The target is a DUF3775 domain-containing protein from Rhodobacterales.

Target sequence: MLDISLAKIVRVIALAREYGSDGVSTRRYISELNEDEQSSLVALMWVGRGSYAPDDIEEARRLAVAEHTAPTETYLGGEPQLADMLEDGLDAMEINVADAEDHLRERP

Starting nanobody, numbered sequentially along the chain: QVQLVESGGGLVQAGGSLRLSCAASGRPLSSLVVGWFRQAQGKEREFVATITGSRGNTYYTNSVKGRFTISRDDATNTVYLQMNSLKPEDTAIYYCAALSLAAYGSISSPEGYDYWGQGTQVTVSS

Predicted starting complex, target first:
């Protein structure tokens, strides 16, 4: 399962759309997430791009940890389609952004 | 091996439309990431659009969003690029490319793709 809140995923999406996936604000936010949160973002992005089925999210996350060689903000920042892939990942996992209770703290 | 054959290129007036086809053989589309790249004279090959394996998710470069649509037909093992509202700056050789699904890799970079078609010329006149 994912070890990152929906609110944080939505924040990364918003930063990537406003500043680009390689923007300073986007990279900084990702770099400040803990390792479990970072591996969850990578796995969600892989599900969104179609590399893994939603049911394989745990395996994707284990591989994101096991094969990690570059800083996560560098890897994700190198993907210009990051925001779209994360949104597609949420959709594939059937996670409803409208049900997120943390929207009070978000300013896209 | 995977073979890719593009078709549908040609000359079109600005504002017009073209539909490119990429017929794949050797492997089913569900086991591949298929992308369109383009190369204008004197420039590097750039990402245009991608359709991914099992779920068929699509991704576009910003300059073509809203104008181009990538799709696929699994029964004919063919990927399409519908290009609307064409502009002179869309003039390029368009390449179909494919790669096997991978964990750490970029689907938006030509260096990640293993198989390439020969390309089809698209020319948009002003």
């Amino acid at each position: 399962m994912l070890d990152i809140s929906l609110a944080k995923i939505v924040r990364v999406i918003a930063l990537a759309r406003e500043y680009g996936s390689d923007g300073v604000s986007t990279r900084r936010y990702i770099s400040e997430l803990n390792e479990d949160e970072q591996s969850s973002l990578v796995a969600l992005m892989w599900v969104g791009r179609g590399s893994y089925a939603p049911d394989d999210i745990e395996e994707a996350r284990r591989l994101a940890v096991a094969e990690h060689t570059a800083p996560t903000e560098t890897y994700l920042g190198g993907e210009p389609q990051l925001a779209d892939m994360l949104e597609d990942g949420l959709d594939a996992m059937e996670i409803n952004v409208a049900d997120a209770e943390d929207h009070l703290r978000e300013r896209p | 091996q995977v073979q890719l054959v593009e078709s549908g290129g040609g000359l079109v007036q600005a504002g017009g439309s073209l539909r490119l086809s990429c017929a794949a053989s050797g492997r089913p589309l569900s086991s591949l990431v298929v992308g369109w790249f383009r190369q204008a004279q004197g420039k590097e090959r750039e990402f245009v659009a991608t359709i991914t394996g099992s779920r068929g998710n699509t991704y576009y470069t910003n300059s073509v969003k809203g104008r181009f649509t990538i799709s696929r037909d699994d029964a004919t093992n063919t990927v399409y690029l519908q290009m609307n509202s064409l502009k002179p700056e869309d003039t390029a050789i368009y390449y179909c490319a494919a790669l096997s699904l991978a964990a750490y890799g970029s689907i938006s970079s030509p260096e990640g793709y293993d198989y390439w078609g020969q390309g089809t010329q698209v020319t948009v006149s002003s």

Nothing here was measured in an experiment: all structures and effects on binding are computational predictions.

## Variant 1: position 104

The first variant had glycine in place of Tyr104, in the binder's CDR3 loop. The starting design could not be placed reliably on the target, so the tyrosine had no known contacts. The substitution was disfavored by the calculation and dropped. The variant's placement was also uncertain, leaving no contacts to explain the result.

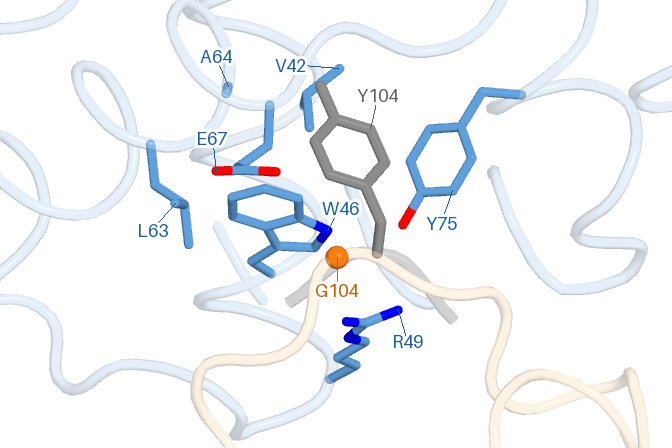
Glycine in place of Tyr104 near target Trp46, Glu67 and Tyr75, with the old side chain gray, the new residue orange and the target's residues blue. Throughout, dashed lines are the polar contacts of just the one model drawn; the text follows the consensus of the predictions, so the two can differ.

## Variant 2: position 102

Arginine was tried in place of Ala102 in CDR3, again with no dependable contacts for the old residue. The variant was superior by the score and became the best design so far. It settled into a credible binding position, with the backbone of Arg102 hydrogen-bonded to target Arg49. That bond does not require an arginine, so the side chain's contribution was unclear at this stage.

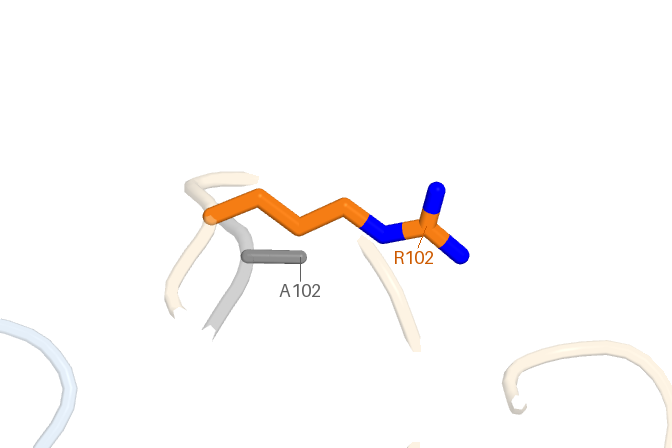
Arginine in place of Ala102, with no target residue close enough to be drawn.

## Variant 3: positions 52, 105 and 108

This variant combined asparagine in place of Thr52 in CDR2 with alanine in place of Gly105 and glutamate in place of Ser108 in CDR3. Thr52 had rested against target Arg49 and hydrogen-bonded to its backbone. The backbone of Gly105 had bonded to target Arg49 and Tyr75, and Ser108 had lain against target Pro80.

The score was essentially unchanged, and none of the three was kept. Asn52 and Ala105 reproduced the old contacts. Glu108 still touched target Pro80 and added a hydrogen bond to Gln81, but brought its negative charge near the target's Glu79. The two effects may have cancelled.

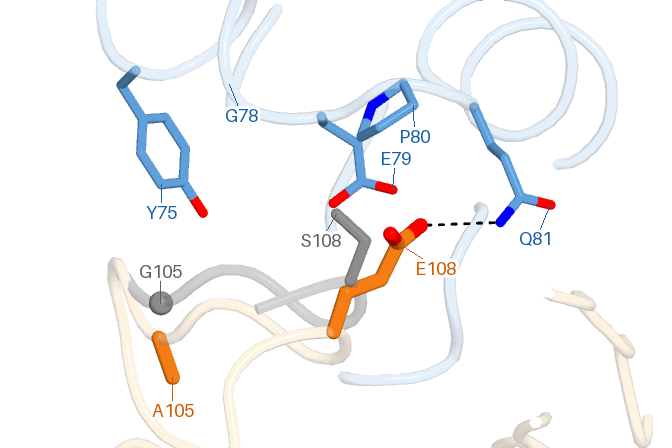
Glutamate in place of Ser108 and alanine in place of Gly105, near target Tyr75, Glu79, Pro80 and Gln81.

## Variant 4: position 103

Next came tryptophan in place of Ala103, a CDR3 residue that sat against target Trp46 and hydrogen-bonded through its backbone to Trp46 and Arg49. The modelled interface deteriorated sharply, and alanine stayed. The binder could no longer be placed with confidence. Where the backbone lies this close to the target helix, there is probably no room for an indole ring.

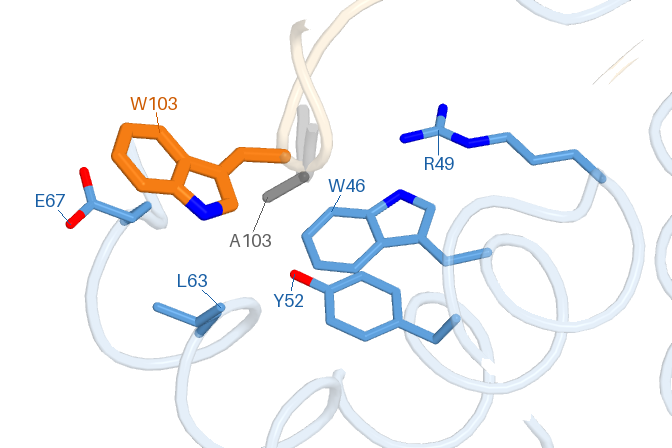
Tryptophan in place of Ala103, near target Trp46, Arg49, Tyr52 and Leu63.

## Variant 5: positions 57, 101 and 107

The binder received arginine in place of Asn57 in CDR2, along with tyrosine in place of Leu101 and aspartate in place of Ile107 in CDR3. Asn57 had hydrogen-bonded to target Asp88 and the backbone of Gly48. Leu101 had touched target Ser51, while Ile107 had packed against target Arg49 and Met85.

The calculation strongly disfavored the set, which was discarded. No reliable binding position remained. A charge at the hydrophobic contact of Ile107 or extra bulk at the other two sites could have been responsible, but the effects could not be separated.

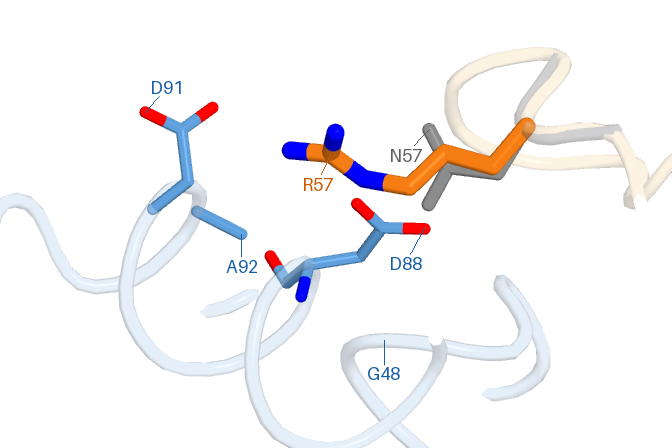
Arginine in place of Asn57, laid onto the earlier design's pose near target Gly48, Asp88 and Asp91.

## Variant 6: position 52

Leucine went in place of the binder's Thr52, which touched target Arg49 and hydrogen-bonded to its backbone. The two designs were about level by the score, so threonine was retained. Leucine kept the packing without the hydrogen bond. Other contacts were traded, with binder Arg55 leaving target Ala92 and bonding to the backbone of Val47. The threonine hydroxyl therefore appeared dispensable.

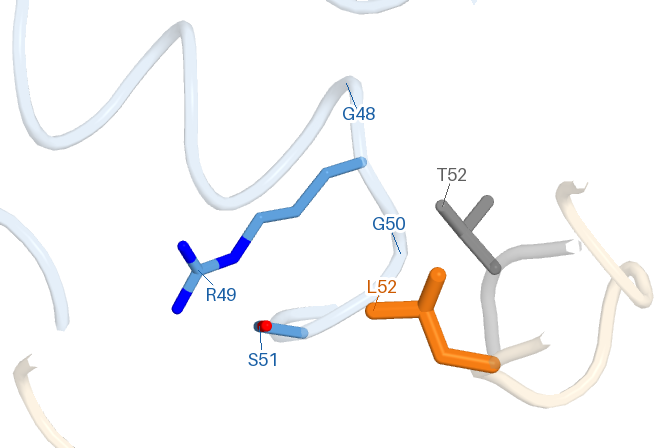
Leucine in place of Thr52, beside target Gly48, Arg49, Gly50 and Ser51.

## Variant 7: position 100

Proline was put in place of Ser100, a CDR3 residue with no lasting contact with the target. The modelled interface improved, and this became the best design so far.

Proline made no steady contact either. In CDR2, however, Arg55 exchanged its contact with target Ala92 for a bond to the backbone of Val47, and Asn57 settled against target Arg49 and Gly50. The backbone bonds from binder Arg102 to target Arg49 and from binder Ala103 to target Trp46 were lost. Proline restricts backbone rotation, so it may have helped indirectly by holding CDR3 in a suitable shape.

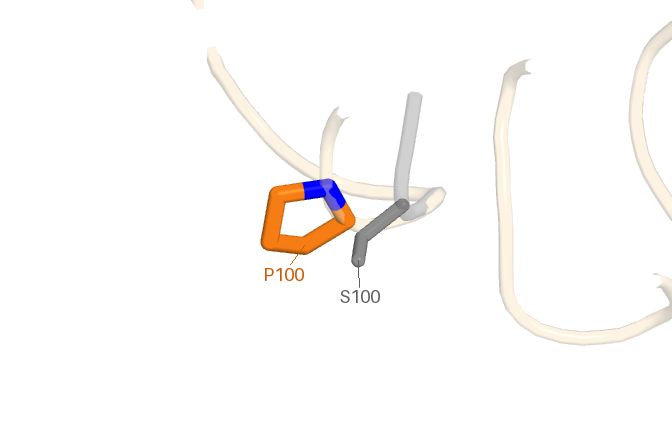
Proline in place of Ser100, with no target residue near enough to be shown.

## Variant 8: positions 101 and 105

CDR3 was given serine in place of Leu101 and lysine in place of Gly105. Leu101 had leaned on target Ser51 and bonded to it through its own backbone, while the backbone of Gly105 had bonded to target Arg49. The pair was favored by the calculation and carried forward.

The backbone of Ser101 now bonded to target Arg49 as well as Ser51, and that of Lys105 to target Arg49 and Tyr75. Binder Arg102 gained a bond to the backbone of target Ser51, and binder Tyr104 and Ser108 picked up contacts with target Ala64 and Pro80, respectively. The loop seemed to fit more closely, though neither substitution could be credited alone.

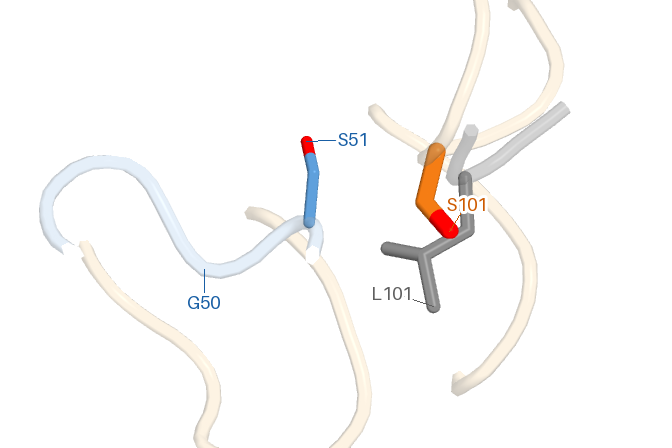
Serine in place of Leu101, beside target Gly50 and Ser51.

## Variant 9: positions 104, 105 and 106

This CDR3 variant had proline in place of Tyr104, alanine in place of Lys105 and isoleucine in place of Ser106. The tyrosine had spread across target Trp46, Ala64, Glu67, His68 and Tyr75. The lysine's backbone had bonded to target Arg49 and Tyr75, and the serine to target Glu79 and the backbone of Gly78.

By the score the variant was superior, and it became the best design so far. Pro104 packed against target Trp46 and Glu67, with a backbone bond to Tyr75, while Ala105 kept the bond to target Arg49. Ile106 lay against target Tyr75, Gly78 and Glu79. The serine's hydrogen bonds disappeared, as did one from the backbone of binder Ile107 to target Glu79. A stiffer loop and added nonpolar packing plausibly outweighed these losses.

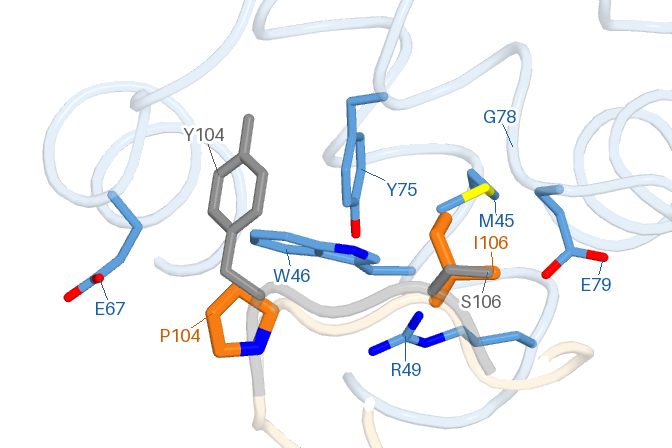
Proline in place of Tyr104 and isoleucine in place of Ser106, near target Trp46, Glu67, Tyr75, Gly78 and Glu79.

## Variant 10: positions 52 and 106

Histidine in place of Thr52 was paired with phenylalanine in place of Ile106. The threonine had packed against target Arg49 and Gly50 and bonded to the Arg49 backbone, and the isoleucine had covered target Tyr75, Gly78 and Glu79.

The result was far inferior by the score and was set aside. His52 preserved the threonine's contacts, but Phe106 no longer touched target Glu79. CDR2 also loosened, with Arg55, Asn57 and Tyr59 losing contacts to target Tyr52, Gly50 and Asp88, respectively. Either ring might have been too bulky for its site.

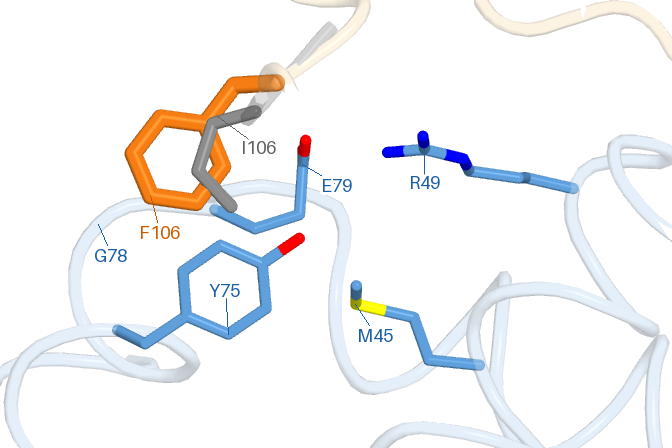
Phenylalanine in place of Ile106, near target Met45, Tyr75, Gly78 and Glu79.

## Variant 11: position 53

Proline was tested in place of Gly53 in CDR2, which only grazed target Gly50. The substitution was heavily disfavored, and glycine remained. Proline touched the target just as lightly. Despite some new contacts elsewhere, binder Arg55 lost its bonds to the backbone of target Val47 and Tyr52, and binder Tyr59 its packing on target Asp88. The loop may need a backbone conformation that glycine allows and proline cannot adopt.

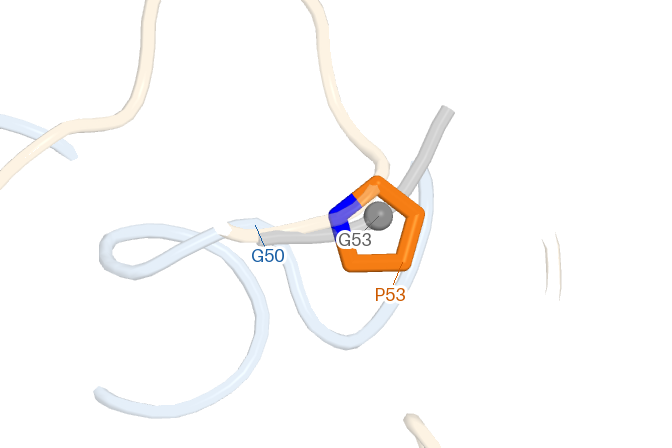
Proline in place of Gly53, beside target Gly50.

## Variant 12: position 52

Glutamate was introduced in place of the binder's Thr52, which lay against target Arg49 and Gly50 and bonded to the Arg49 backbone. The modelled interface neither improved nor deteriorated appreciably, and the substitution was not adopted.

Glu52 kept the packing and hydrogen-bonded to target Ser51 instead, while binder Ser101 lost its own bond to that residue. Binder Arg55 swapped its hydrogen bonds for packing against target Gly50 and Ala53. Gains and losses apparently balanced, and no salt bridge formed with the nearby target Arg49.

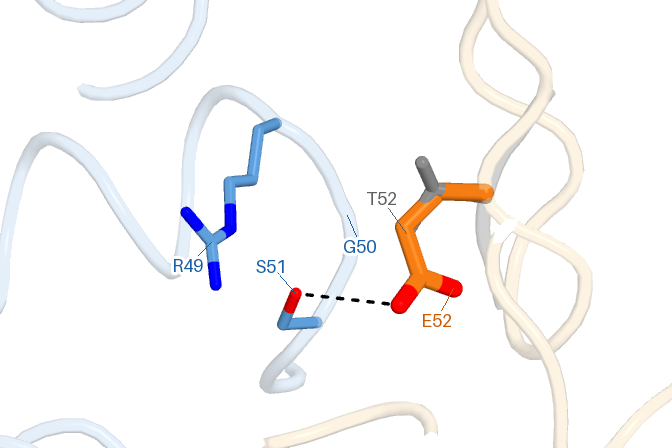
Glutamate in place of Thr52, beside target Arg49, Gly50 and Ser51.

## Variant 13: position 101

Glycine was put in place of Ser101, whose backbone hydrogen-bonded to target Ser51. The modelled interface deteriorated severely, so serine was kept. The variant had no dependable placement on the target. Glycine could in principle make the same bond, which suggests that its flexibility unsettled the shape of CDR3.

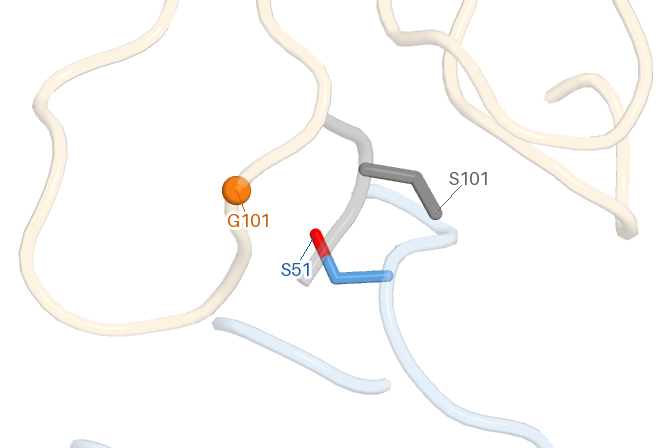
Glycine in place of Ser101, laid onto the earlier design's pose beside target Ser51.

## Variant 14: position 104

This variant carried aspartate in place of Pro104, which packed against target Trp46 and Glu67 and made a backbone bond to Tyr75. It proved far inferior by the score and was dropped.

Asp104 only brushed target Trp46, Thr69 and Tyr75. The binder shifted, pulling its Thr52 off target Arg49 and Gly50, and new polar contacts with target Asp84 and Asp88 did not compensate. A carboxylate is probably ill suited to an aromatic patch bordered by the target's Glu67, and the proline's rigidity was lost too.

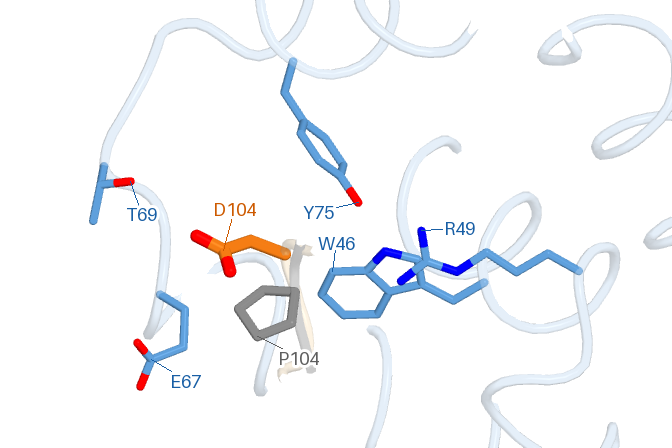
Aspartate in place of Pro104, near target Trp46, Glu67, Thr69 and Tyr75.

## Variant 15: positions 101 and 104

Leucine in place of Ser101 and tyrosine in place of Pro104 restored two starting residues. The serine had made a backbone bond to target Ser51, and the proline had contacted target Trp46, Glu67 and Tyr75. The calculation disfavored the pair, and neither was kept.

Tyr104 covered a broad patch from target Val42 and Trp46 to His68 and Tyr75, and bonded to the backbone of Ala64. Leu101, however, had no steady contact, and the binder moved so that its Thr52 left target Arg49 and Gly50. Wider contact at one site may have cost the fit of the rest.

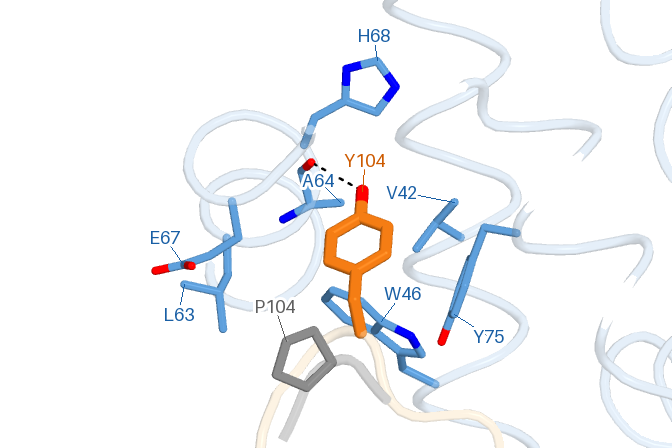
Tyrosine in place of Pro104, near target Val42, Trp46, Ala64, Glu67, His68 and Tyr75.

## Variant 16: position 106

Asparagine was tried in place of Ile106, which rested on target Tyr75, Gly78 and Glu79. This variant was inferior by the score, and isoleucine stayed. Asn106 made only glancing contacts there. Binder Thr52 also lost its bond to target Arg49, and binder Tyr59 its packing on target Asp88. Since the two side chains are similar in size, the site likely prefers a nonpolar, branched one.

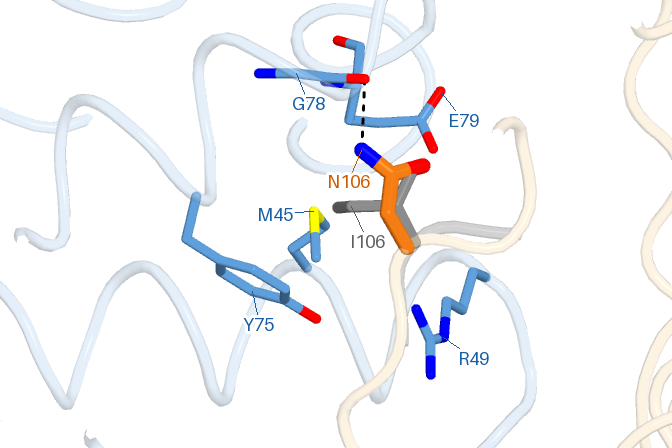
Asparagine in place of Ile106, near target Arg49, Tyr75, Gly78 and Glu79.

## Variant 17: positions 101, 102 and 105

CDR3 received phenylalanine in place of Ser101, alanine in place of Arg102 and arginine in place of Ala105. The backbones of Ser101 and Ala105 had bonded to target Ser51 and Arg49, respectively. Arg102 by now lay against target Tyr52 and formed salt bridges with Asp56 and Glu59.

The modelled interface deteriorated greatly, and all three were discarded. Phe101 packed against target Gly50 and Ser51 without the hydrogen bond. Arg105 added a backbone bond to target Tyr75, while binder Pro104 lost its own. Ala102 still touched target Tyr52 but could form no salt bridges, a likely contributor that this variant did not isolate.

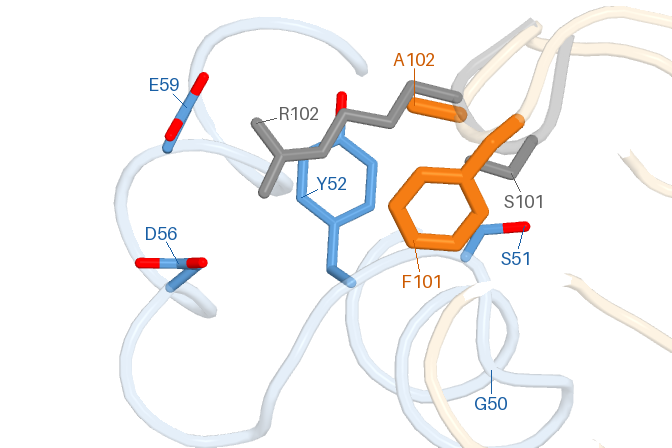
Alanine in place of Arg102 and phenylalanine in place of Ser101, near target Ser51, Tyr52, Asp56 and Glu59.

## Variant 18: position 102

Histidine was placed alone in place of Arg102, the partner of target Tyr52, Asp56 and Glu59. It was strongly disfavored by the calculation, and arginine was retained. His102 stayed against target Tyr52 and bonded to the backbone of Ser51, but the salt bridges were gone. Histidine is shorter and mostly uncharged at neutral pH, so this acidic site appears to need a long, positive side chain.

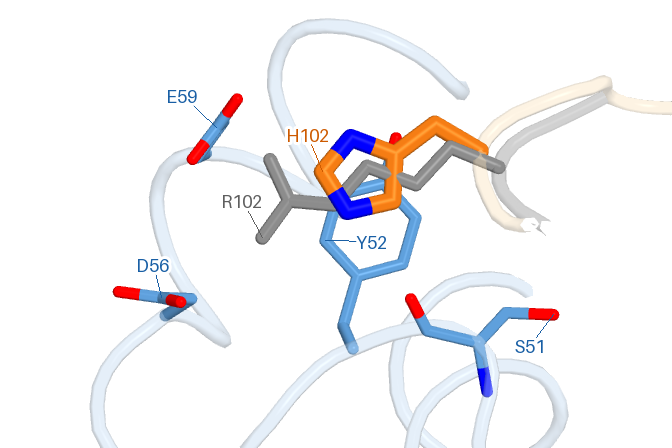
Histidine in place of Arg102, near target Ser51, Tyr52, Asp56 and Glu59.

## Variant 19: positions 55 and 107

Tryptophan in place of Arg55 in CDR2 was combined with asparagine in place of Ile107 in CDR3. The arginine had hydrogen-bonded to the backbone of target Val47 and Tyr52, and the isoleucine had packed against target Arg49 and Met85.

By the score the variant was much inferior, and it was not carried forward. Trp55 merely lay against target Ala53. Asn107 touched and hydrogen-bonded to target Arg49 but lost Met85. Giving up either the arginine's bonds or the hydrophobic contact could account for the decline.

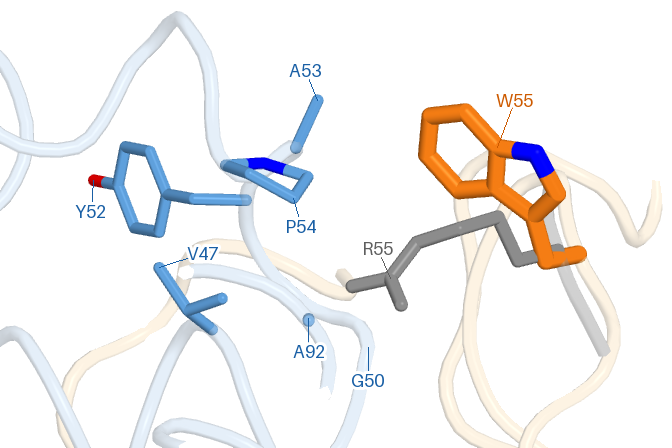
Tryptophan in place of Arg55, near target Val47, Tyr52, Ala53 and Pro54.

## The final design and the target's preferences

Variant 9 was the best overall, far superior to the start by the score and with a confidently predicted interface. It differed from the start only in CDR3, at Pro100, Ser101, Arg102, Pro104, Ala105 and Ile106.

Final sequence: QVQLVESGGGLVQAGGSLRLSCAASGRPLSSLVVGWFRQAQGKEREFVATITGSRGNTYYTNSVKGRFTISRDDATNTVYLQMNSLKPEDTAIYYCAALPSRAPAIISSPEGYDYWGQGTQVTVSS

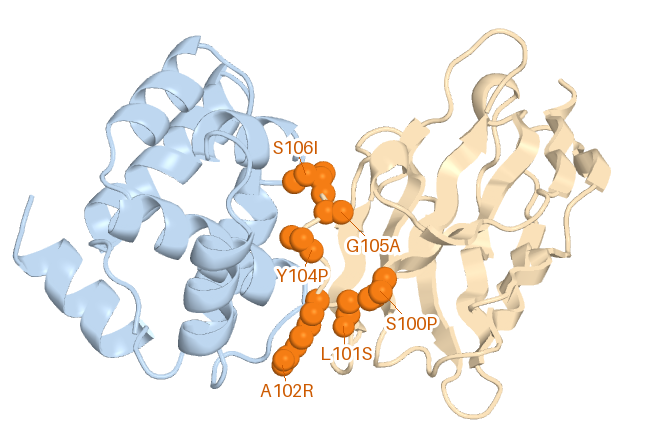
The whole final complex, with the target pale blue, the binder pale orange and the side chains that differ from the start as orange spheres.

The predictions favored a compact, restrained CDR3 whose backbone bonded to target Arg49, Ser51 and Tyr75. In the binder, that meant proline at 100, serine at 101, alanine at 103 and proline at 104 against target Trp46, with some latitude at 105. They also favored arginine at 102 for the target's Asp56 and Glu59, and isoleucine at 106 against target Tyr75. Isoleucine at 107 covered target Met85, though it was never changed alone.

Outside CDR3, the modelled interface rested on binder Arg55, Asn57 and Tyr59 bonding to the target backbone around Val47 to Tyr52, and on a salt bridge from framework Lys65 to target Asp84. Their individual contributions were not isolated. Binder position 52 tolerated leucine or glutamate, whereas 53 was best left as glycine.

The calculations argued against glycine at binder positions 101 or 104, proline at 53, loss of the positive charge at 102, bulk at 103, aspartate at 104 and asparagine at 106.